Biochemist: The target is a glycine transferase from Pseudomonadota: MKRLAGMQPYFFPYLGYWQLIAAVDYFVLFDEAQYINRGWINRNRILKQGGSWQYIQVPVARHPLDTAIRDVNIAPLPGWKTKIVNQLAHYRTKAPHFGETMELVESLLFGGQEQGISTLNCRIVRALCEALSIRSEIVVSSDCEFDYSTVTESGDYALVHALHMGATEVINPANGIHLLDEEKLKRNGIALSALLPPRLAYPQVAGSFEPSLSIIDVMMFNGLAETSKLLSARTIVPAGQSVEPVGQLDRT

The starting minibinder is: NAELAREARAIMERTQDDDSLSEEENERLMRELYALNVQIRLVHTDDDEPTEDSRFLRRFFAYIEFF

In silico complex, binder last:
Amino acid sequence: MKRLAGMQPYFFPYLGYWQLIAAVDYFVLFDEAQYINRGWINRNRILKQGGSWQYIQVPVARHPLDTAIRDVNIAPLPGWKTKIVNQLAHYRTKAPHFGETMELVESLLFGGQEQGISTLNCRIVRALCEALSIRSEIVVSSDCEFDYSTVTESGDYALVHALHMGATEVINPANGIHLLDEEKLKRNGIALSALLPPRLAYPQVAGSFEPSLSIIDVMMFNGLAETSKLLSARTIVPAGQSVEPVGQLDRT
Amino acid sequence: NAELAREARAIMERTQDDDSLSEEENERLMRELYALNVQIRLVHTDDDEPTEDSRFLRRFFAYIEFF
Repeated sequence: MKRLAGMQPYFFPYLGYWQLIAAVDYFVLFDEAQYINRGWINRNRILKQGGSWQYIQVPVARHPLDTAIRDVNIAPLPGWKTKIVNQLAHYRTKAPHFGETMELVESLLFGGQEQGISTLNCRIVRALCEALSIRSEIVVSSDCEFDYSTVTESGDYALVHALHMGATEVINPANGIHLLDEEKLKRNGIALSALLPPRLAYPQVAGSFEPSLSIIDVMMFNGLAETSKLLSARTIVPAGQSVEPVGQLDRT
Repeated sequence: NAELAREARAIMERTQDDDSLSEEENERLMRELYALNVQIRLVHTDDDEPTEDSRFLRRFFAYIEFF
């Protein structure tokens, strides 16, 4: 029996995103969705010096509202990669794995010259899956011959993907589970499960923990080996048991 | 429902066009978008005629995570 999940292609996403990839046989990077400003596609969060968080950002070119993620270009503003590296510099005195993490981040940022933000994010996701020993099969939805003629609601994309790939279970983050129709999936022989938000706190800085930061922060404090182990520290429940309100964090 | 979809699209236009939005305001708008999409799903029937806004929103709300 095969499990499927998908997500829009985020920039250096948080731990739960990677837990989702690691929990399935097929992971769909859905680059055919419409781009949303101020989401997670062009930005993510890292520690700010002195506490709290700050954004790291990929500048995106202006585009019409209904532009698909696959069609959004990175703005031709010089120095955005160097700015991100500079924003990470303060980790040097705090993070046990600063050197190896910075080397990896720089390699990922400077190792390509993508015009599109989706191409950048998909390359980074694939490269970090390798670094984290995630064996799940990654597909980019626009590279596949999916037939969307039967889609009538947003949850139907996961159904189309699961049927095409022969999956019998869809796993979705609990934050978003209500966008999927469990009964429709069940009628098609597909179980729906929820991945709970990560509840663990790893050693970050003394006396505090800033949750839901980029995988970069996780690697800074834990290194690749321990970060890979944190992917297995996940909780998956049947969708009917997932009643967590949007935006609520449980105990860490 | 075409009215709910139009309302959701208006929120998305606001987030694209308003460079002065605070992070707190953006998070509130994203929660509103989630609530609207759940309402759209609950009233949806497969027999409904698709509108431009509903076709637009189907792709937007696929594989997205809200806080």

Structural biologist: All structures and mutation effects here come from computational prediction rather than measurement.

Biochemist: Is the effect of the binder mutation N26→R on affinity positive, negative, or null?

Structural biologist: Positive, as predicted, so this design becomes the incumbent on which we build. In binder helix 2, asparagine hydrogen-bonds to the backbone of target R38; arginine also reaches that of target N37. The longer reach may outweigh the like charges of target R38 and R43 nearby. Binder E23 also gains a salt bridge to target R38, while binder T15, D18 and L21 lose contacts with it.

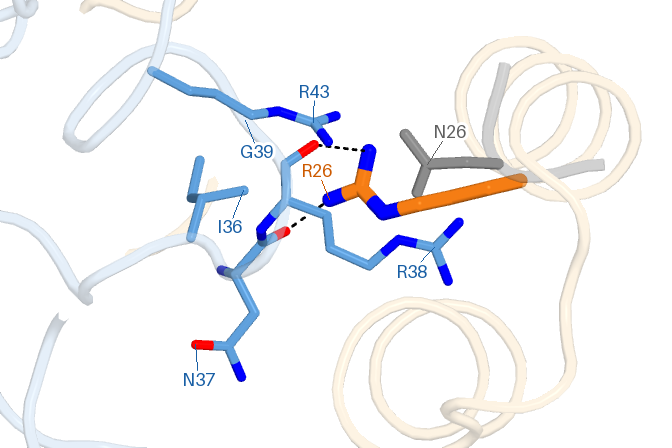
Binder N26→R, old side chain gray and new orange, with target N37, R38 and R43 in blue. Each close-up shows one of several predicted models, with close polar atoms joined by dashes; the text follows the consensus of the predictions, so the two can differ.

Biochemist: Is the Q16→L/R26→Y variant a stronger binder?

Structural biologist: No, it's predicted to bind about as well, so the incumbent stays. Tyrosine keeps both backbone hydrogen bonds, suggesting that position 26 needs reach more than charge. In helix 1, leucine still rests against target I36 and L65 but loses glutamine's side-chain bond to the target N37 backbone. The two effects could offset each other.

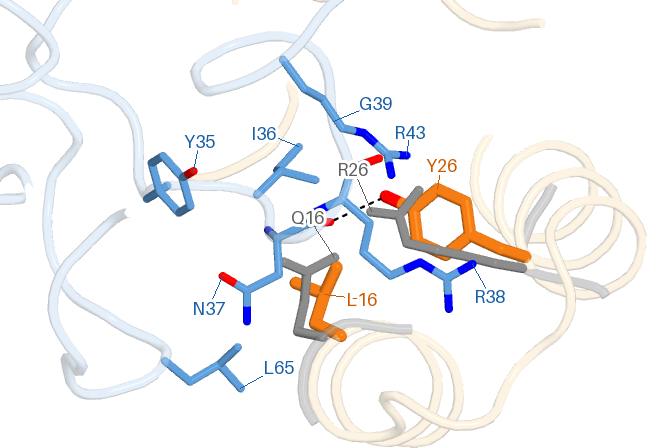
Binder Q16→L/R26→Y with target I36, N37, R38 and L65.

Biochemist: Good or bad for binding: F67→D?

Structural biologist: Neither, by the prediction, and it isn't kept. The binder's terminal phenylalanine lies against target Y14 and W40, whereas aspartate finds no lasting partner. That aromatic contact seems dispensable.

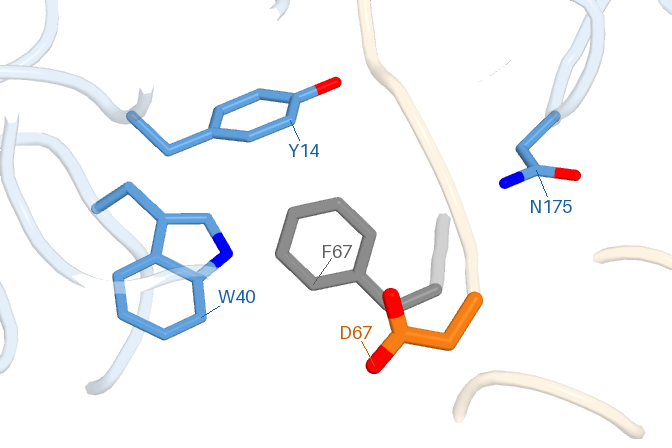
Binder F67→D with target Y14, W40 and N175.

Biochemist: What is the effect of D19→Y on affinity?

Structural biologist: Null in the model, so D19 stays. This binder loop residue only grazes target R38. Tyrosine settles against it, as aromatic rings often do with arginine, but brings no evident benefit.

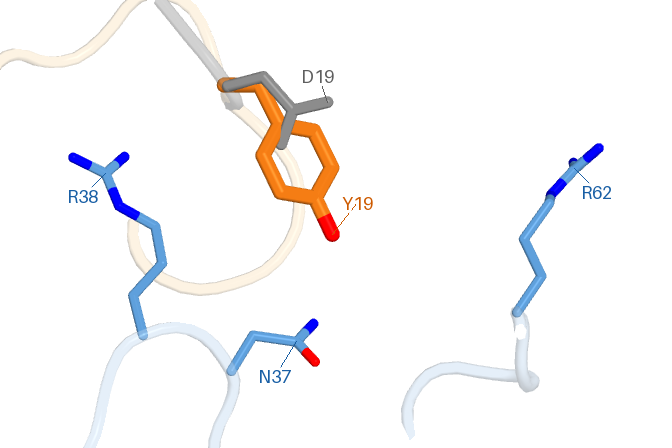
Binder D19→Y with target N37, R38 and R62.

Biochemist: Does R58→E make a stronger binder?

Structural biologist: No, predicted binding is similar, and we keep R58. From helix 3, arginine hydrogen-bonds to the backbone of target V151. Glutamate gives that up and lies against target T152 and E153, while binder R59 gains a bond to target Y157, perhaps compensating.

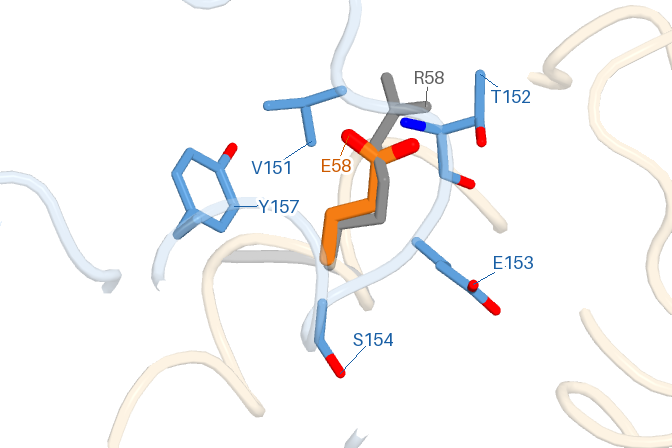
Binder R58→E with target V151, T152, E153 and Y157.

Biochemist: Is R41→E/F61→I good or bad for binding?

Structural biologist: Bad, the model says, so neither is kept. R41, in binder helix 2, bonds to the backbone of target H178 and leans on L179 and L180. Glutamate instead bonds to target S154, beside the similarly charged E153. In helix 3, isoleucine preserves phenylalanine's contact with target L179. That makes position 41 the likelier cause, although the pair doesn't isolate it.

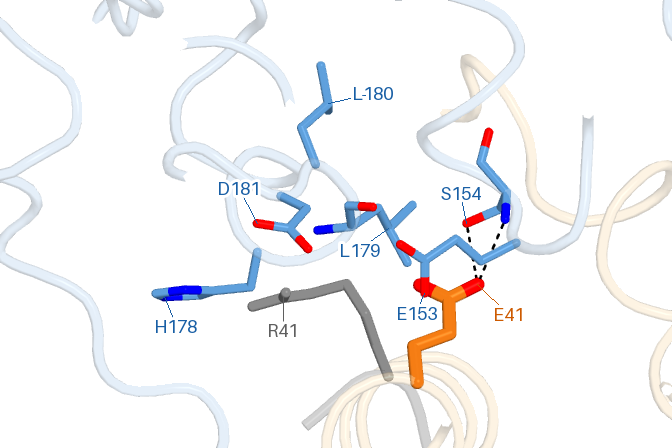
Binder R41→E with target E153, S154, H178 and L179.

Biochemist: Is the effect of D46→P/I64→N positive, negative, or null?

Structural biologist: Null for computed affinity; the incumbent stands. Both sit in binder loops. Proline forfeits salt bridges to target K184 and R187. Asparagine trades a hydrophobic contact with target I36 for contact with target Q8 and a hydrogen bond to Y10. Either the old contacts matter little, or gains balance losses.

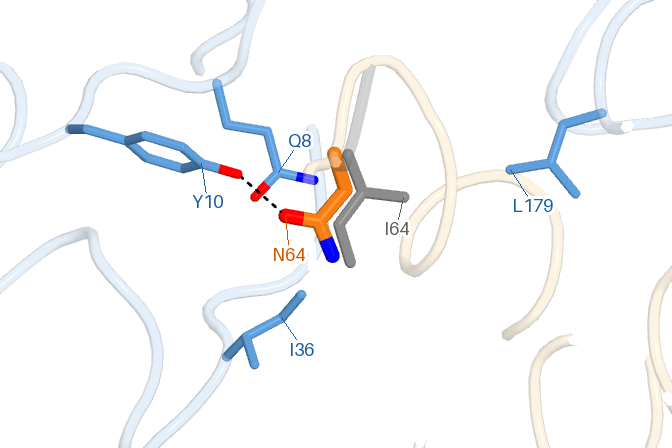
Binder I64→N with target Q8, Y10 and I36.

Biochemist: Is the R41→P variant a stronger binder?

Structural biologist: No, it's predicted to be far weaker, and is dropped. Proline touches target E153 but loses arginine's hold on target H178, L179 and L180. Lacking a backbone amide hydrogen, it may also disturb helix 2. Both replacements at 41 abandon the same patch, which suggests that patch matters.

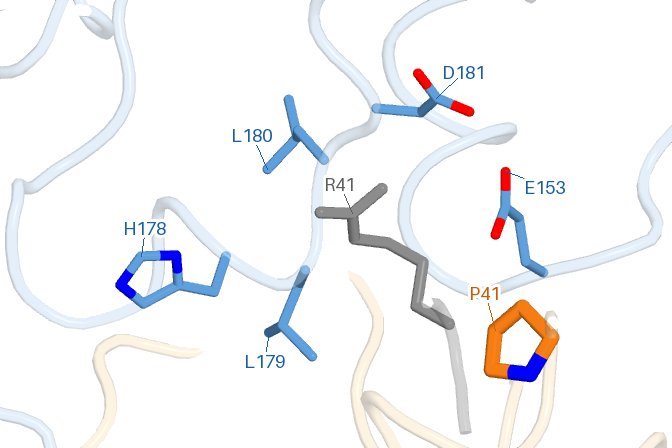
Binder R41→P with target E153, H178, L179 and L180.

Biochemist: Good or bad for binding: A35→Q?

Structural biologist: Neither good nor bad, as modelled, so alanine remains. Either residue at this helix 2 position merely brushes target G247, and the longer side chain finds nothing new.

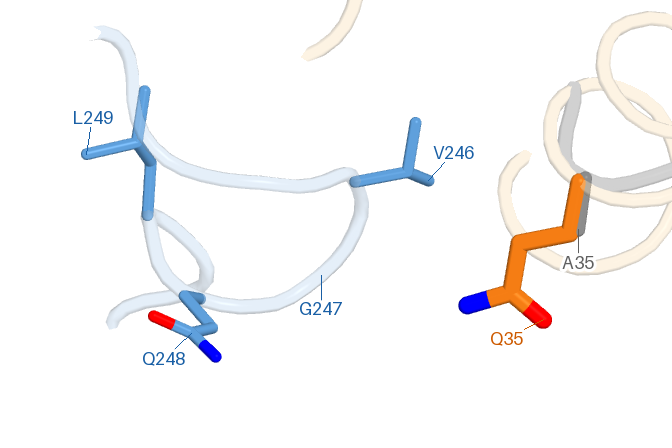
Binder A35→Q with target V246, G247 and Q248.

Biochemist: What effect does D17→L/F66→V have on affinity?

Structural biologist: A positive one in the prediction, and both mutations join the incumbent. In helix 1, aspartate hardly reaches target L65, whereas leucine nestles against it, a natural hydrophobic pairing. In the binder's tail, position 66 bonds through its backbone to target N175 before and after, with valine engaging that residue's backbone. Neither mutation can be credited alone.

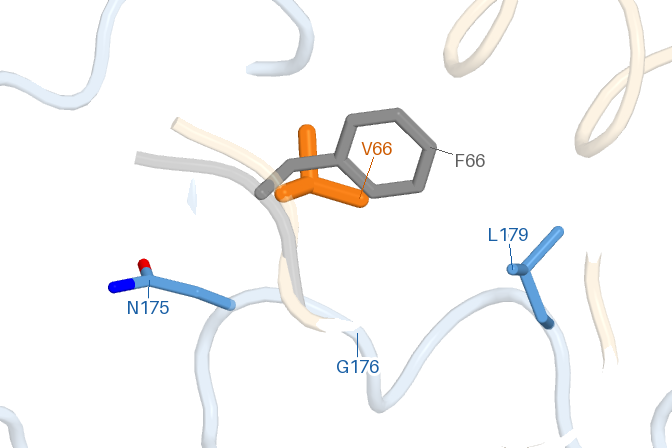
Binder F66→V with target N175, G176 and L179.

Biochemist: On this incumbent, does F67→D give a stronger binder?

Structural biologist: No, it's expected to bind about as well, and isn't adopted. Here phenylalanine rests on target R251, while aspartate just skims target N175. Binder Y63 also loses its backbone bond to target Q8, without apparent cost.

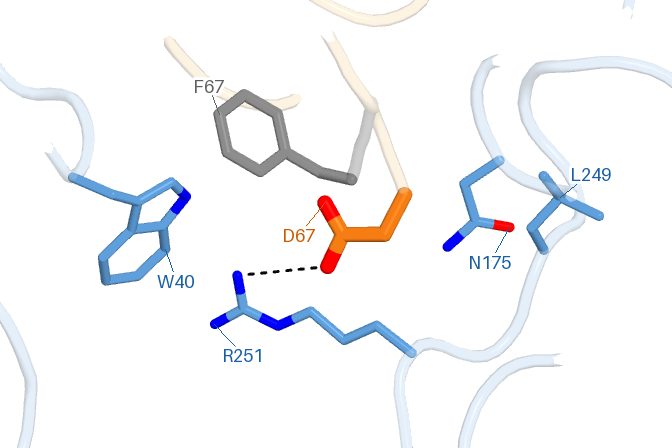
Binder F67→D with target W40, N175 and R251.

Biochemist: Is Q16→L/V66→R good or bad?

Structural biologist: Bad for predicted binding, so the incumbent holds. Leucine loses glutamine's hydrogen bonds with target N37. Arginine gives up valine's backbone pairing with target N175, instead contacting target Y14 and W40 and bonding to N44 and S212. Since Q16→L is tolerated alongside R26→Y, I suspect the rearranged tail, but that isn't established.

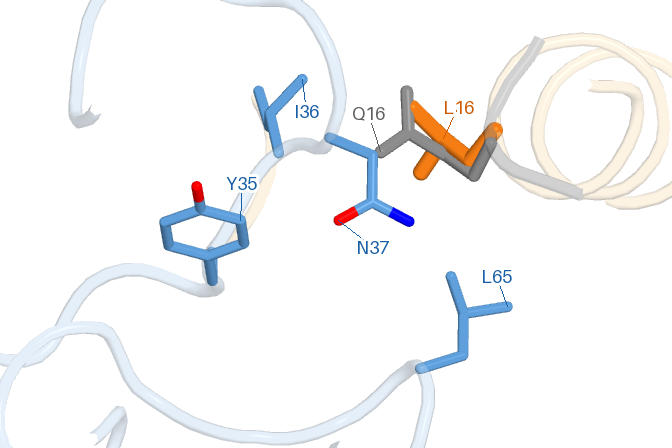
Binder Q16→L with target I36, N37 and L65.

Biochemist: Positive, negative, or null for affinity: F60→I/Y63→V?

Structural biologist: Negative, by the computation; neither carries forward. Y63, in the binder's tail, fits among target G6, M7, F30, A158 and H161, hydrogen-bonding to the histidine. Of those, valine reaches only G6 and M7, probably leaving the pocket underfilled. In helix 3, isoleucine keeps contact with target Q34 and I36 but loses a backbone bond to target Q8. Binder A62 and V66 lose backbone bonds too, and either mutation could contribute.

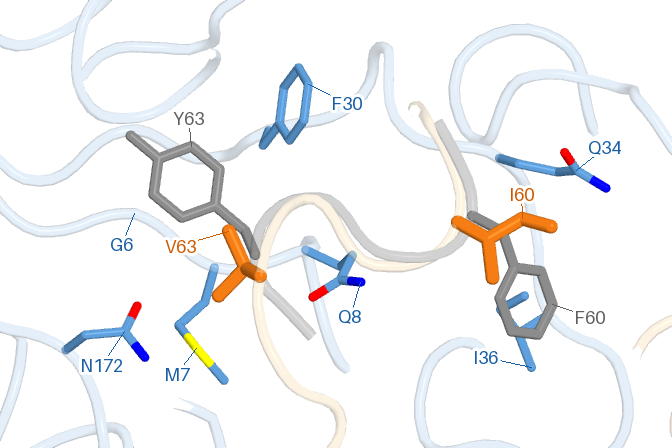
Binder F60→I/Y63→V with target M7, Q8, F30, Q34 and I36.

Biochemist: Is the variant with binder N37→G stronger?

Structural biologist: Yes, it's predicted to be stronger, and becomes the incumbent. In helix 2, both residues scarcely touch target L179, so the local contacts don't explain it. Elsewhere, binder R59 and E65 gain hydrogen bonds to target Y157 and Y10, respectively, while binder F60 and Y63 lose backbone bonds to target Q8.

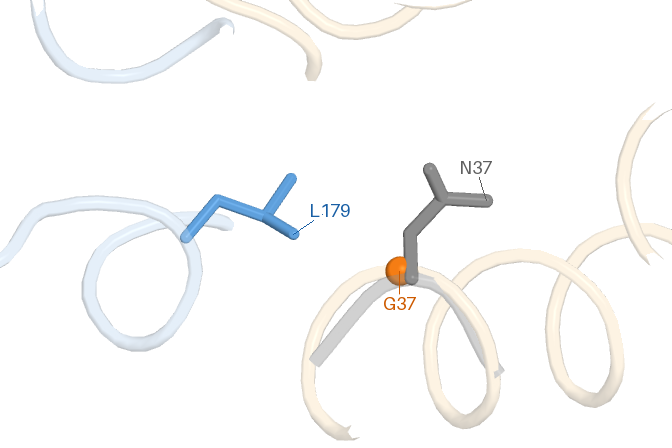
Binder N37→G with target L179.

Biochemist: With that glycine in place, is F67→D good or bad for binding?

Structural biologist: Neither, in the model, so F67 stays. Aspartate exchanges the ring's contacts with target Y14 and W40 for a hydrogen bond to target N175. Again, the terminus appears tolerant.

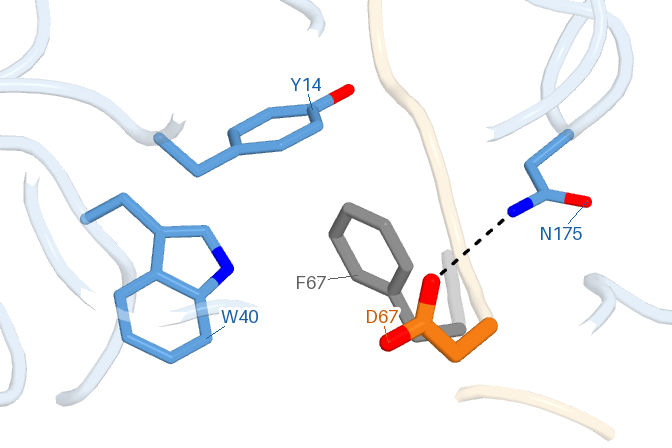
Binder F67→D with target Y14, W40 and N175.

Biochemist: Which design ranks highest overall?

Structural biologist: The one carrying D17→L/N26→R/N37→G/F66→V. It ranks far above the start in predicted binding, with a confidently modelled interface: NAELAREARAIMERTQLDDSLSEEERERLMRELYALGVQIRLVHTDDDEPTEDSRFLRRFFAYIEVF

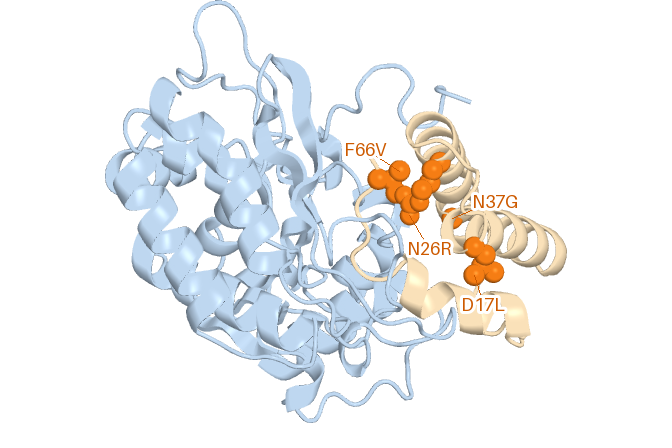
The whole final complex, target pale blue and binder pale orange, with side chains that differ from the start as orange spheres.

Biochemist: What does this target want from a binder?

Structural biologist: The predictions favor arginine at binder position 41, reaching target H178 through L180, and a long hydrogen-bond donor at binder 26 for the backbone of target N37 and R38. On evidence from paired mutations, they also favor binder L17 against target L65, binder V66 paired with the target N175 backbone, and aromatics at binder 60 and 63, notably tyrosine beside target F30 and H161. Glycine is preferred to asparagine at binder 37, for unclear reasons.

Binder positions 19, 35, 58 and 67 tolerate the replacements tried. The predictions argue most strongly against proline at 41 and, less directly, against an acid there, arginine at 66, or shrinking 60 and 63 together.